Interviewer: The site on this alphaproteobacterial DUF4864 domain-containing protein mixes greasy helical side chains with a glutamine, a lysine and a glutamate. How can an antibody cover the hydrocarbon without stranding the polar groups?

The target sequence is: MQKINSFLKYSLIILFLSFKVEASVLSDKDEGDIINVVKLQLEAFQQDDFETAYSFASPIIKQIFKNADEFKRMVKSGYQAVYRPKSVNFGPVELIDGVPVLIVYLVDPDGIFVTATYTMQKQDNGEWLINGCILNKAVSDEI

The starting Fv is: VH: DVQLQQSGAELVRPGASVKLSCKASGYSFTELIVHWVKQTPVHGLEWIGAINVDVPLAAYSQKFKGKATKTADKSSSTAYMELRSLTSEDSAVYYCTIPARRSNVLAYWGQGTLVTVSS VL: DIVMTQSPKSMSMSVGERVTLSCKASENVDNKLSWYQQKPEQSPKLLIYGASTRHTGVPDRFTGSGSATDFTLTLSSVQAEDLADYYCGQNDKNPETFGAGTKLELK

Designer: The structures, and every verdict on whether binding rises, falls or holds, come from computation rather than measurement. Numbering runs sequentially along each chain, and residues without a heavy or light label belong to the target. Initially, heavy CDR-H1 and CDR-H2 lie against I60, I61, I64 and F65, CDR-H3 hydrogen-bonds to Q63, and CDR-L3 engages K66 and E70. Each round is compared with the reference, the best design so far.

Interviewer: What happens with heavy L32R + light K93E + light E96Q?

Designer: It is predicted to be severely damaging, and no reliable pose emerges. Heavy L32 has no stable contact and light K93 only grazes the target, but light E96 forms a salt bridge with K66. Neutral glutamine cannot supply that charge, one plausible cause.

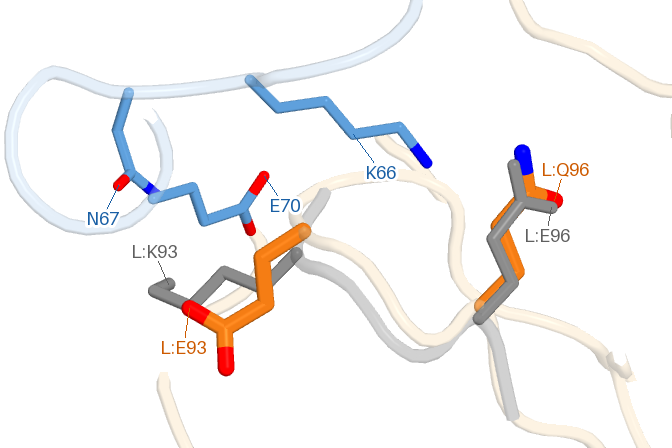
Light K93E + light E96Q, overlaid on the earlier pose near K66, N67 and E70, with old side chains gray, new ones orange and target residues blue. In every panel, a dashed line is a polar contact in that particular model; the discussion ignores those that don't recur across predictions.

Interviewer: And heavy N52V + heavy P56K + heavy L57W?

Designer: This set is predicted to be very damaging. In the reference, these positions rest against I60, I134 and the I61/F65 pair, respectively; the variant cannot be placed confidently. A charged lysine or bulky tryptophan may suit that hydrophobic surface poorly.

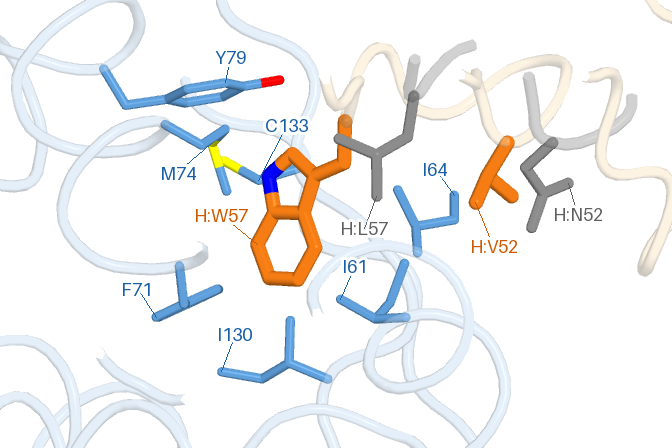
Heavy L57W + heavy N52V, with target residues including I61, I64 and M74.

Interviewer: What about heavy L57F + heavy R101Y + light D92Q + light N94R?

Designer: The combination is predicted to be strongly damaging, with no dependable pose. Light N94 normally hydrogen-bonds to K66, E70 and the I64 backbone. Arginine is longer and would bring positive charge beside K66, though the other substitutions could also be responsible.

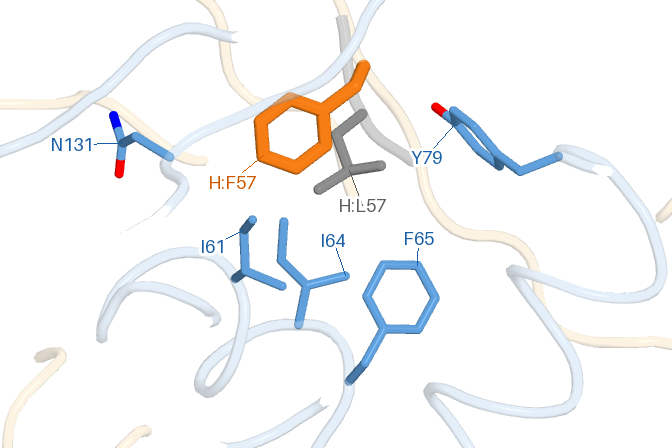
Heavy L57F, overlaid on the earlier pose near I61, I64 and F65.

Interviewer: How does heavy N52L + heavy L57M + light D92L fare?

Designer: It is predicted to be advantageous and becomes the reference. Heavy L52 keeps the I60 contact, replacing an amide with hydrocarbon. Flexible heavy M57 reaches M74 and G132, where leucine met I61 and F65, and the I134 contact passes from heavy P56 to heavy V55. Light 92 still only brushes K66. Better hydrophobic matching is a reasonable inference, but no single substitution earns the credit.

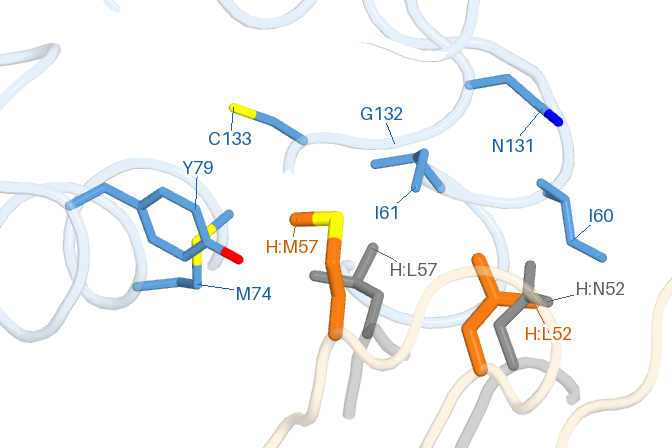
Heavy L57M + heavy N52L, with I60, I61, M74 and G132.

Interviewer: Take heavy E31D + heavy P56I + light N94L + light E96D.

Designer: Together they are predicted to be highly damaging, leaving the pose uncertain. Leucine cannot make the side-chain hydrogen bonds of light N94, and aspartate at light 96 keeps the charge but may fall short of K66.

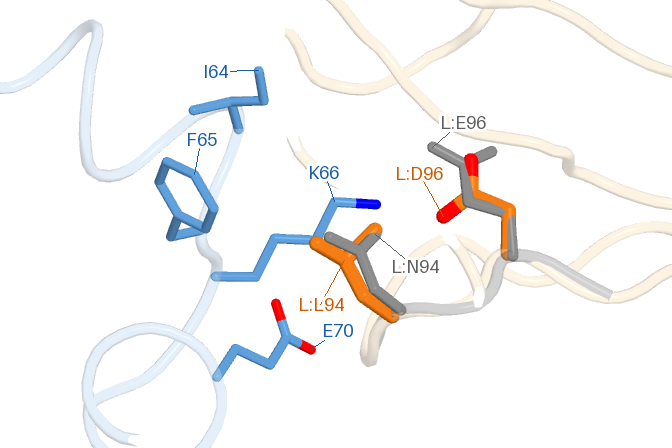
Light N94L + light E96D, overlaid on the earlier pose near I64, K66 and E70.

Interviewer: What comes of heavy P99Y + heavy R101G + light N91Q + light L92Q?

Designer: This round is predicted to be damaging. Heavy Y99 gains packing against Q63 and a hydrogen bond to K66, and light 91 keeps its backbone bond to K66. However, heavy 101 loses its backbone bond to Q63, and heavy N104 loses its bond to that residue's backbone. Removing proline and adding glycine may loosen CDR-H3, outweighing the new contacts.

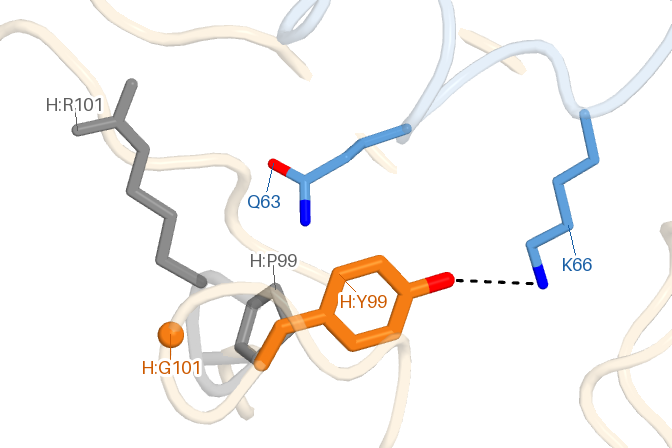
Heavy P99Y + heavy R101G beside Q63 and K66.

Interviewer: And heavy E31N + heavy N104R + light L92N?

Designer: The set is predicted to be badly damaging, and the antibody docks differently. Heavy 31 leaves I60. Heavy 104 trades its hydrogen bonds with Q63 for a place against I112, close to the like charge of K137. A compact amide probably suits Q63 better.

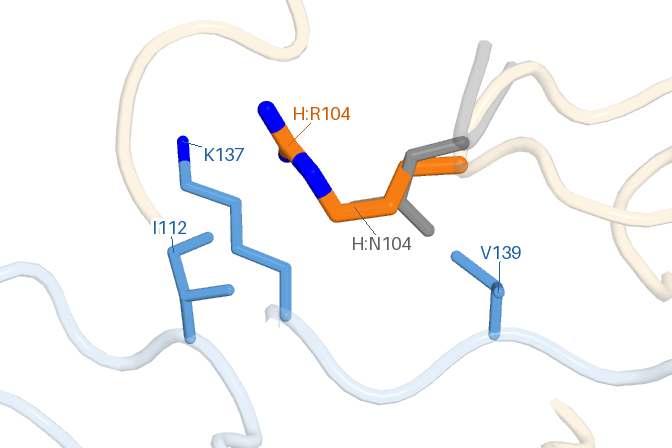
Heavy N104R near I112, K137 and V139, with the old binder overlaid on the new pose.

Interviewer: What of heavy M57V + heavy R101W + light E96Y?

Designer: These are predicted to be severely damaging, yielding no trustworthy pose. Valine lacks the reach of heavy M57 toward M74, and tyrosine cannot form the salt bridge to K66. Heavy R101 bonds through its backbone, so the cost of tryptophan is less clear.

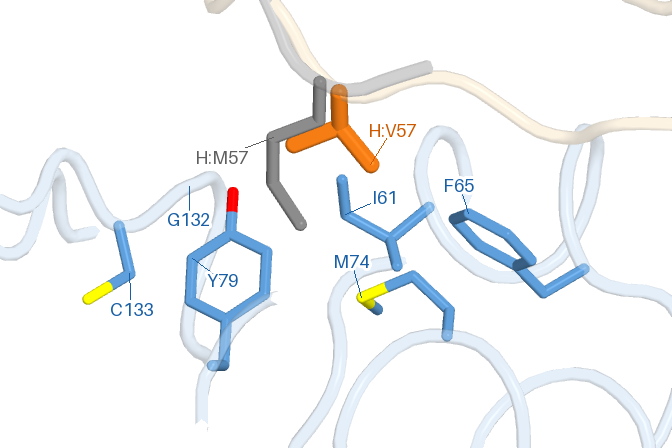
Heavy M57V, with I61, F65, M74 and G132.

Interviewer: Consider heavy I33E + light K93R + light N94R.

Designer: That is predicted to be very damaging, and the pose changes. Heavy 33 moves from I60 and Q63 to F113, while both light arginines settle along D110 to I112, abandoning the light N94 network. Burying glutamate against I60 would be costly, which may encourage the move.

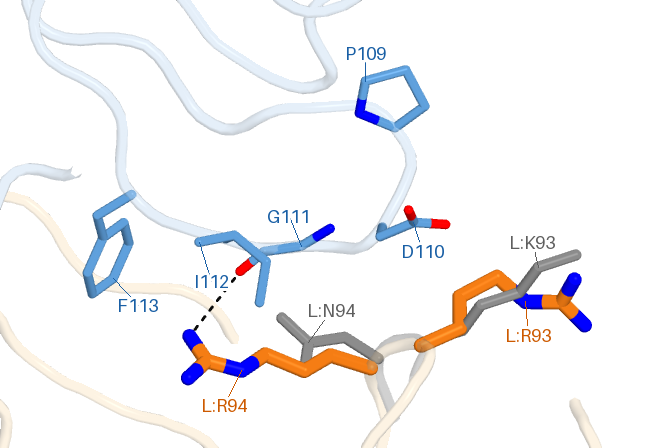
Light N94R + light K93R near D110, G111 and I112, with the old binder overlaid on the new pose.

Interviewer: How about heavy M57L + light T53N + light N91D?

Designer: The trio is predicted to be strongly damaging. Heavy 57 exchanges M74 and G132 for F65, and heavy V55 loses I134. Heavy S103 gains a backbone bond to Q63, while heavy N104 drops one Q63 bond and leans on K66. Light 91 keeps its backbone bond, and light 53 stays clear of the target. Reduced CDR-H2 packing may contribute.

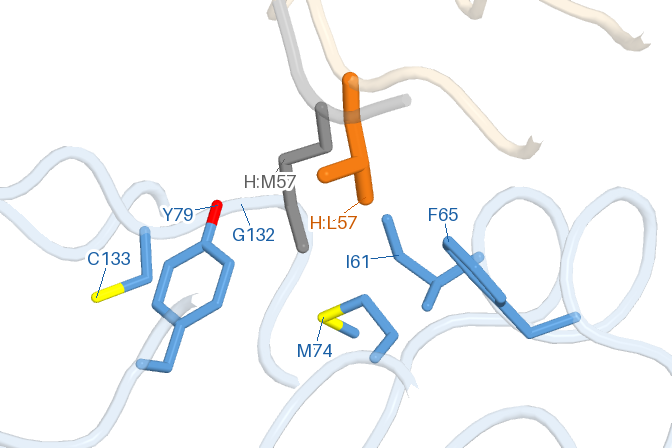
Heavy M57L, with F65, M74 and G132.

Interviewer: What does heavy E31S + heavy P99L + light L92F do?

Designer: It is predicted to be highly damaging, without a convincing pose. Of these positions, only heavy E31 makes a substantial contact, against I60, so contacts explain little. Heavy P99 might matter by shaping its loop.

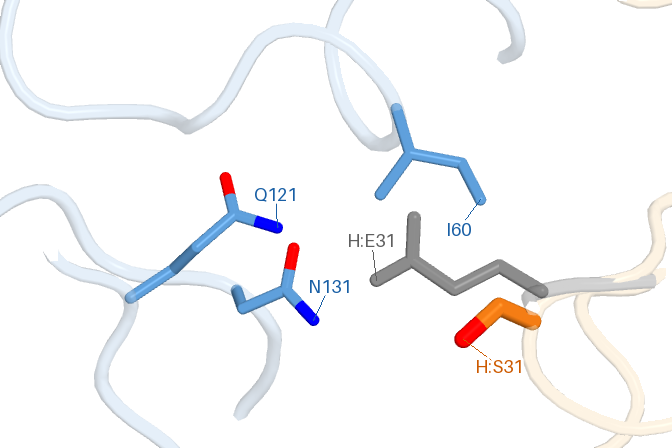
Heavy E31S near I60, Q121 and N131.

Interviewer: And heavy A58V + heavy A59G + light N91H?

Designer: This combination is predicted to be severely damaging, and its placement is unresolved. Heavy A58 only skims I64 and F65, but heavy A59 sits against both, and glycine removes its methyl group. Histidine at light 91 might also disturb the backbone bond to K66.

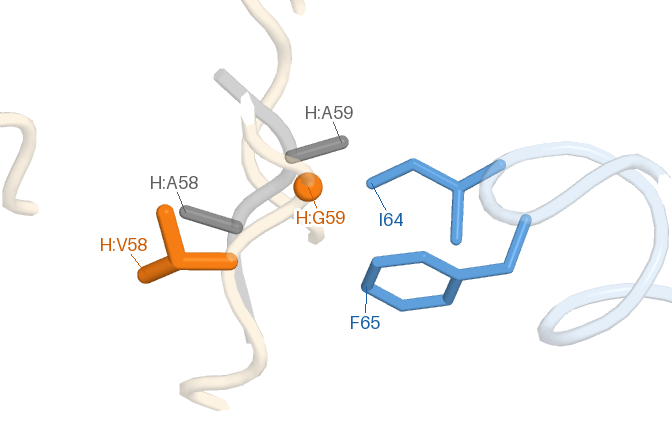
Heavy A59G + heavy A58V, overlaid on the earlier pose beside I64 and F65.

Interviewer: What follows from heavy E31D + heavy D54S + light N91D?

Designer: The result is predicted to be damaging. Heavy 31 still meets I60, heavy 54 remains out of contact, and the contacts around Q63 and K66 shift as they did with light N91D before. Heavy M57 gains F65 but loses G132, and heavy V55 loses I134, again suggesting a cost in CDR-H2 packing.

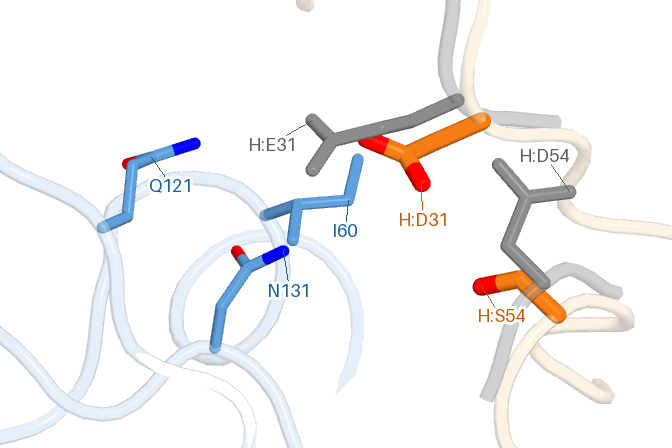
Heavy E31D + heavy D54S, with I60, Q121 and N131.

Interviewer: Take heavy D54S + heavy A100E + light T53N.

Designer: This round is predicted to be advantageous, and all three carry into the new reference. Heavy 100 gives up a marginal touch on Q63, and none of the new residues contacts the target consistently. The contacts do not explain the gain.

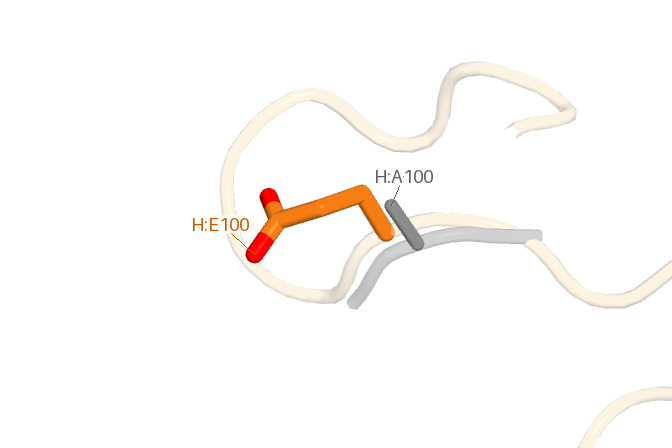
Heavy A100E, with no target residue close enough to draw.

Interviewer: What about heavy A58V + heavy R102G + light H55Y + light N91D?

Designer: The group is predicted to be advantageous and becomes the reference. Heavy V58 and heavy G102 only graze F65 and Q63, respectively, and light 55 makes no stable contact. Light D91 retains the backbone bond to K66, and its negative charge may complement the lysine. Heavy I33 gains I64, heavy M57 moves from M74 and Y79 to I61, and heavy S103 bonds to Q63 as heavy N104 loses one bond there. Light N91D and heavy A58V also appear in damaging rounds, so their value may depend on their companions.

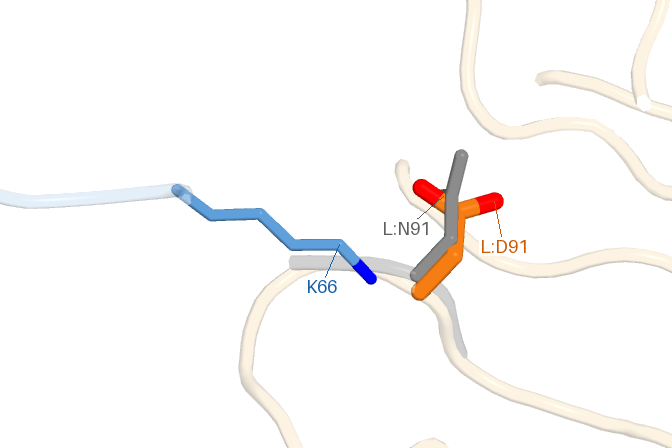
Light N91D beside K66.

Interviewer: And heavy E31M + heavy S103R + light N94L?

Designer: These are predicted to be very damaging, with no credible pose. Heavy E31 is now peripheral, and heavy S103 bonds through its backbone. The clearest chemical loss is the amide of light N94, whose polar partners leucine cannot satisfy.

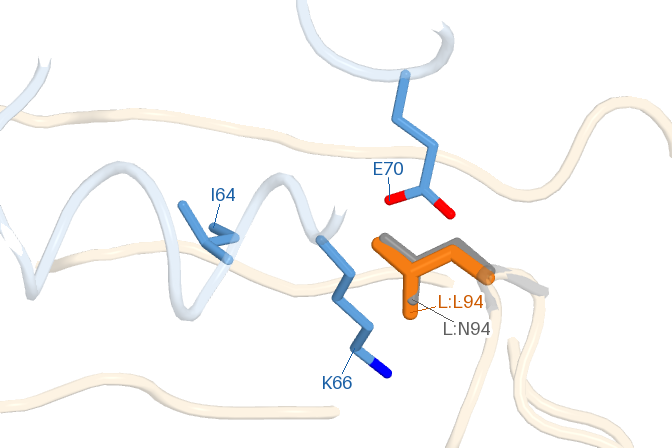
Light N94L, overlaid on the earlier pose near I64, K66 and E70.

Interviewer: How does heavy L52H + heavy P56G + heavy M57L + heavy S103G fare?

Designer: It is predicted to be strongly damaging, although the contacts scarcely change. Heavy 52 still meets I60, heavy 57 meets I61 and F65, and heavy 103 bonds to Q63. Heavy N104 does lose its bond to the Q63 backbone. Two added glycines may loosen the loops, and histidine is a more polar partner for I60.

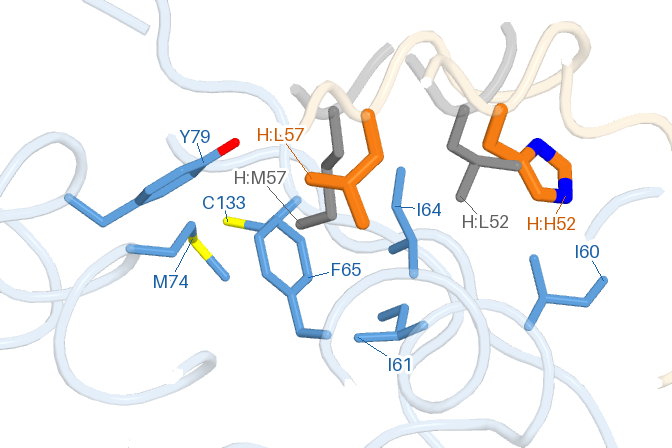
Heavy M57L + heavy L52H, with I60, I61, I64 and F65.

Interviewer: Which design is best overall?

Designer: The one carrying heavy N52L + D54S + L57M + A58V + A100E + R102G and light T53N + H55Y + N91D + D92L. It is predicted to be far better than the start, with a confidently modelled interface.

Its sequence is: VH: DVQLQQSGAELVRPGASVKLSCKASGYSFTELIVHWVKQTPVHGLEWIGAILVSVPMVAYSQKFKGKATKTADKSSSTAYMELRSLTSEDSAVYYCTIPERGSNVLAYWGQGTLVTVSS VL: DIVMTQSPKSMSMSVGERVTLSCKASENVDNKLSWYQQKPEQSPKLLIYGASNRYTGVPDRFTGSGSATDFTLTLSSVQAEDLADYYCGQDLKNPETFGAGTKLELK

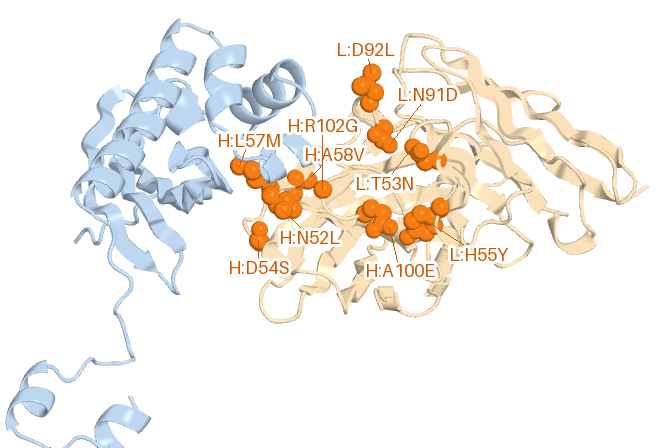
The final complex, with the target pale blue, the binder pale orange and the changed side chains as orange spheres.

Interviewer: What does this target want from a binder?

Designer: The predictions favor nonpolar side chains of modest bulk over I60, I61, I64 and F65: heavy I33, L52 and M57, with small heavy A50 and A59 against I64 and heavy V55 against G132. Q63 takes hydrogen bonds from the heavy S103 backbone and heavy N104. Around K66 and E70, they favor an amide at light 94, glutamate at light 96 and a backbone bond from light 91.

They disfavor charge at heavy 33, aromatic rings at heavy 57, arginine at heavy 104, and any tested replacement of light N94 or light E96. Because substitutions always come in groups, these are patterns rather than isolated effects.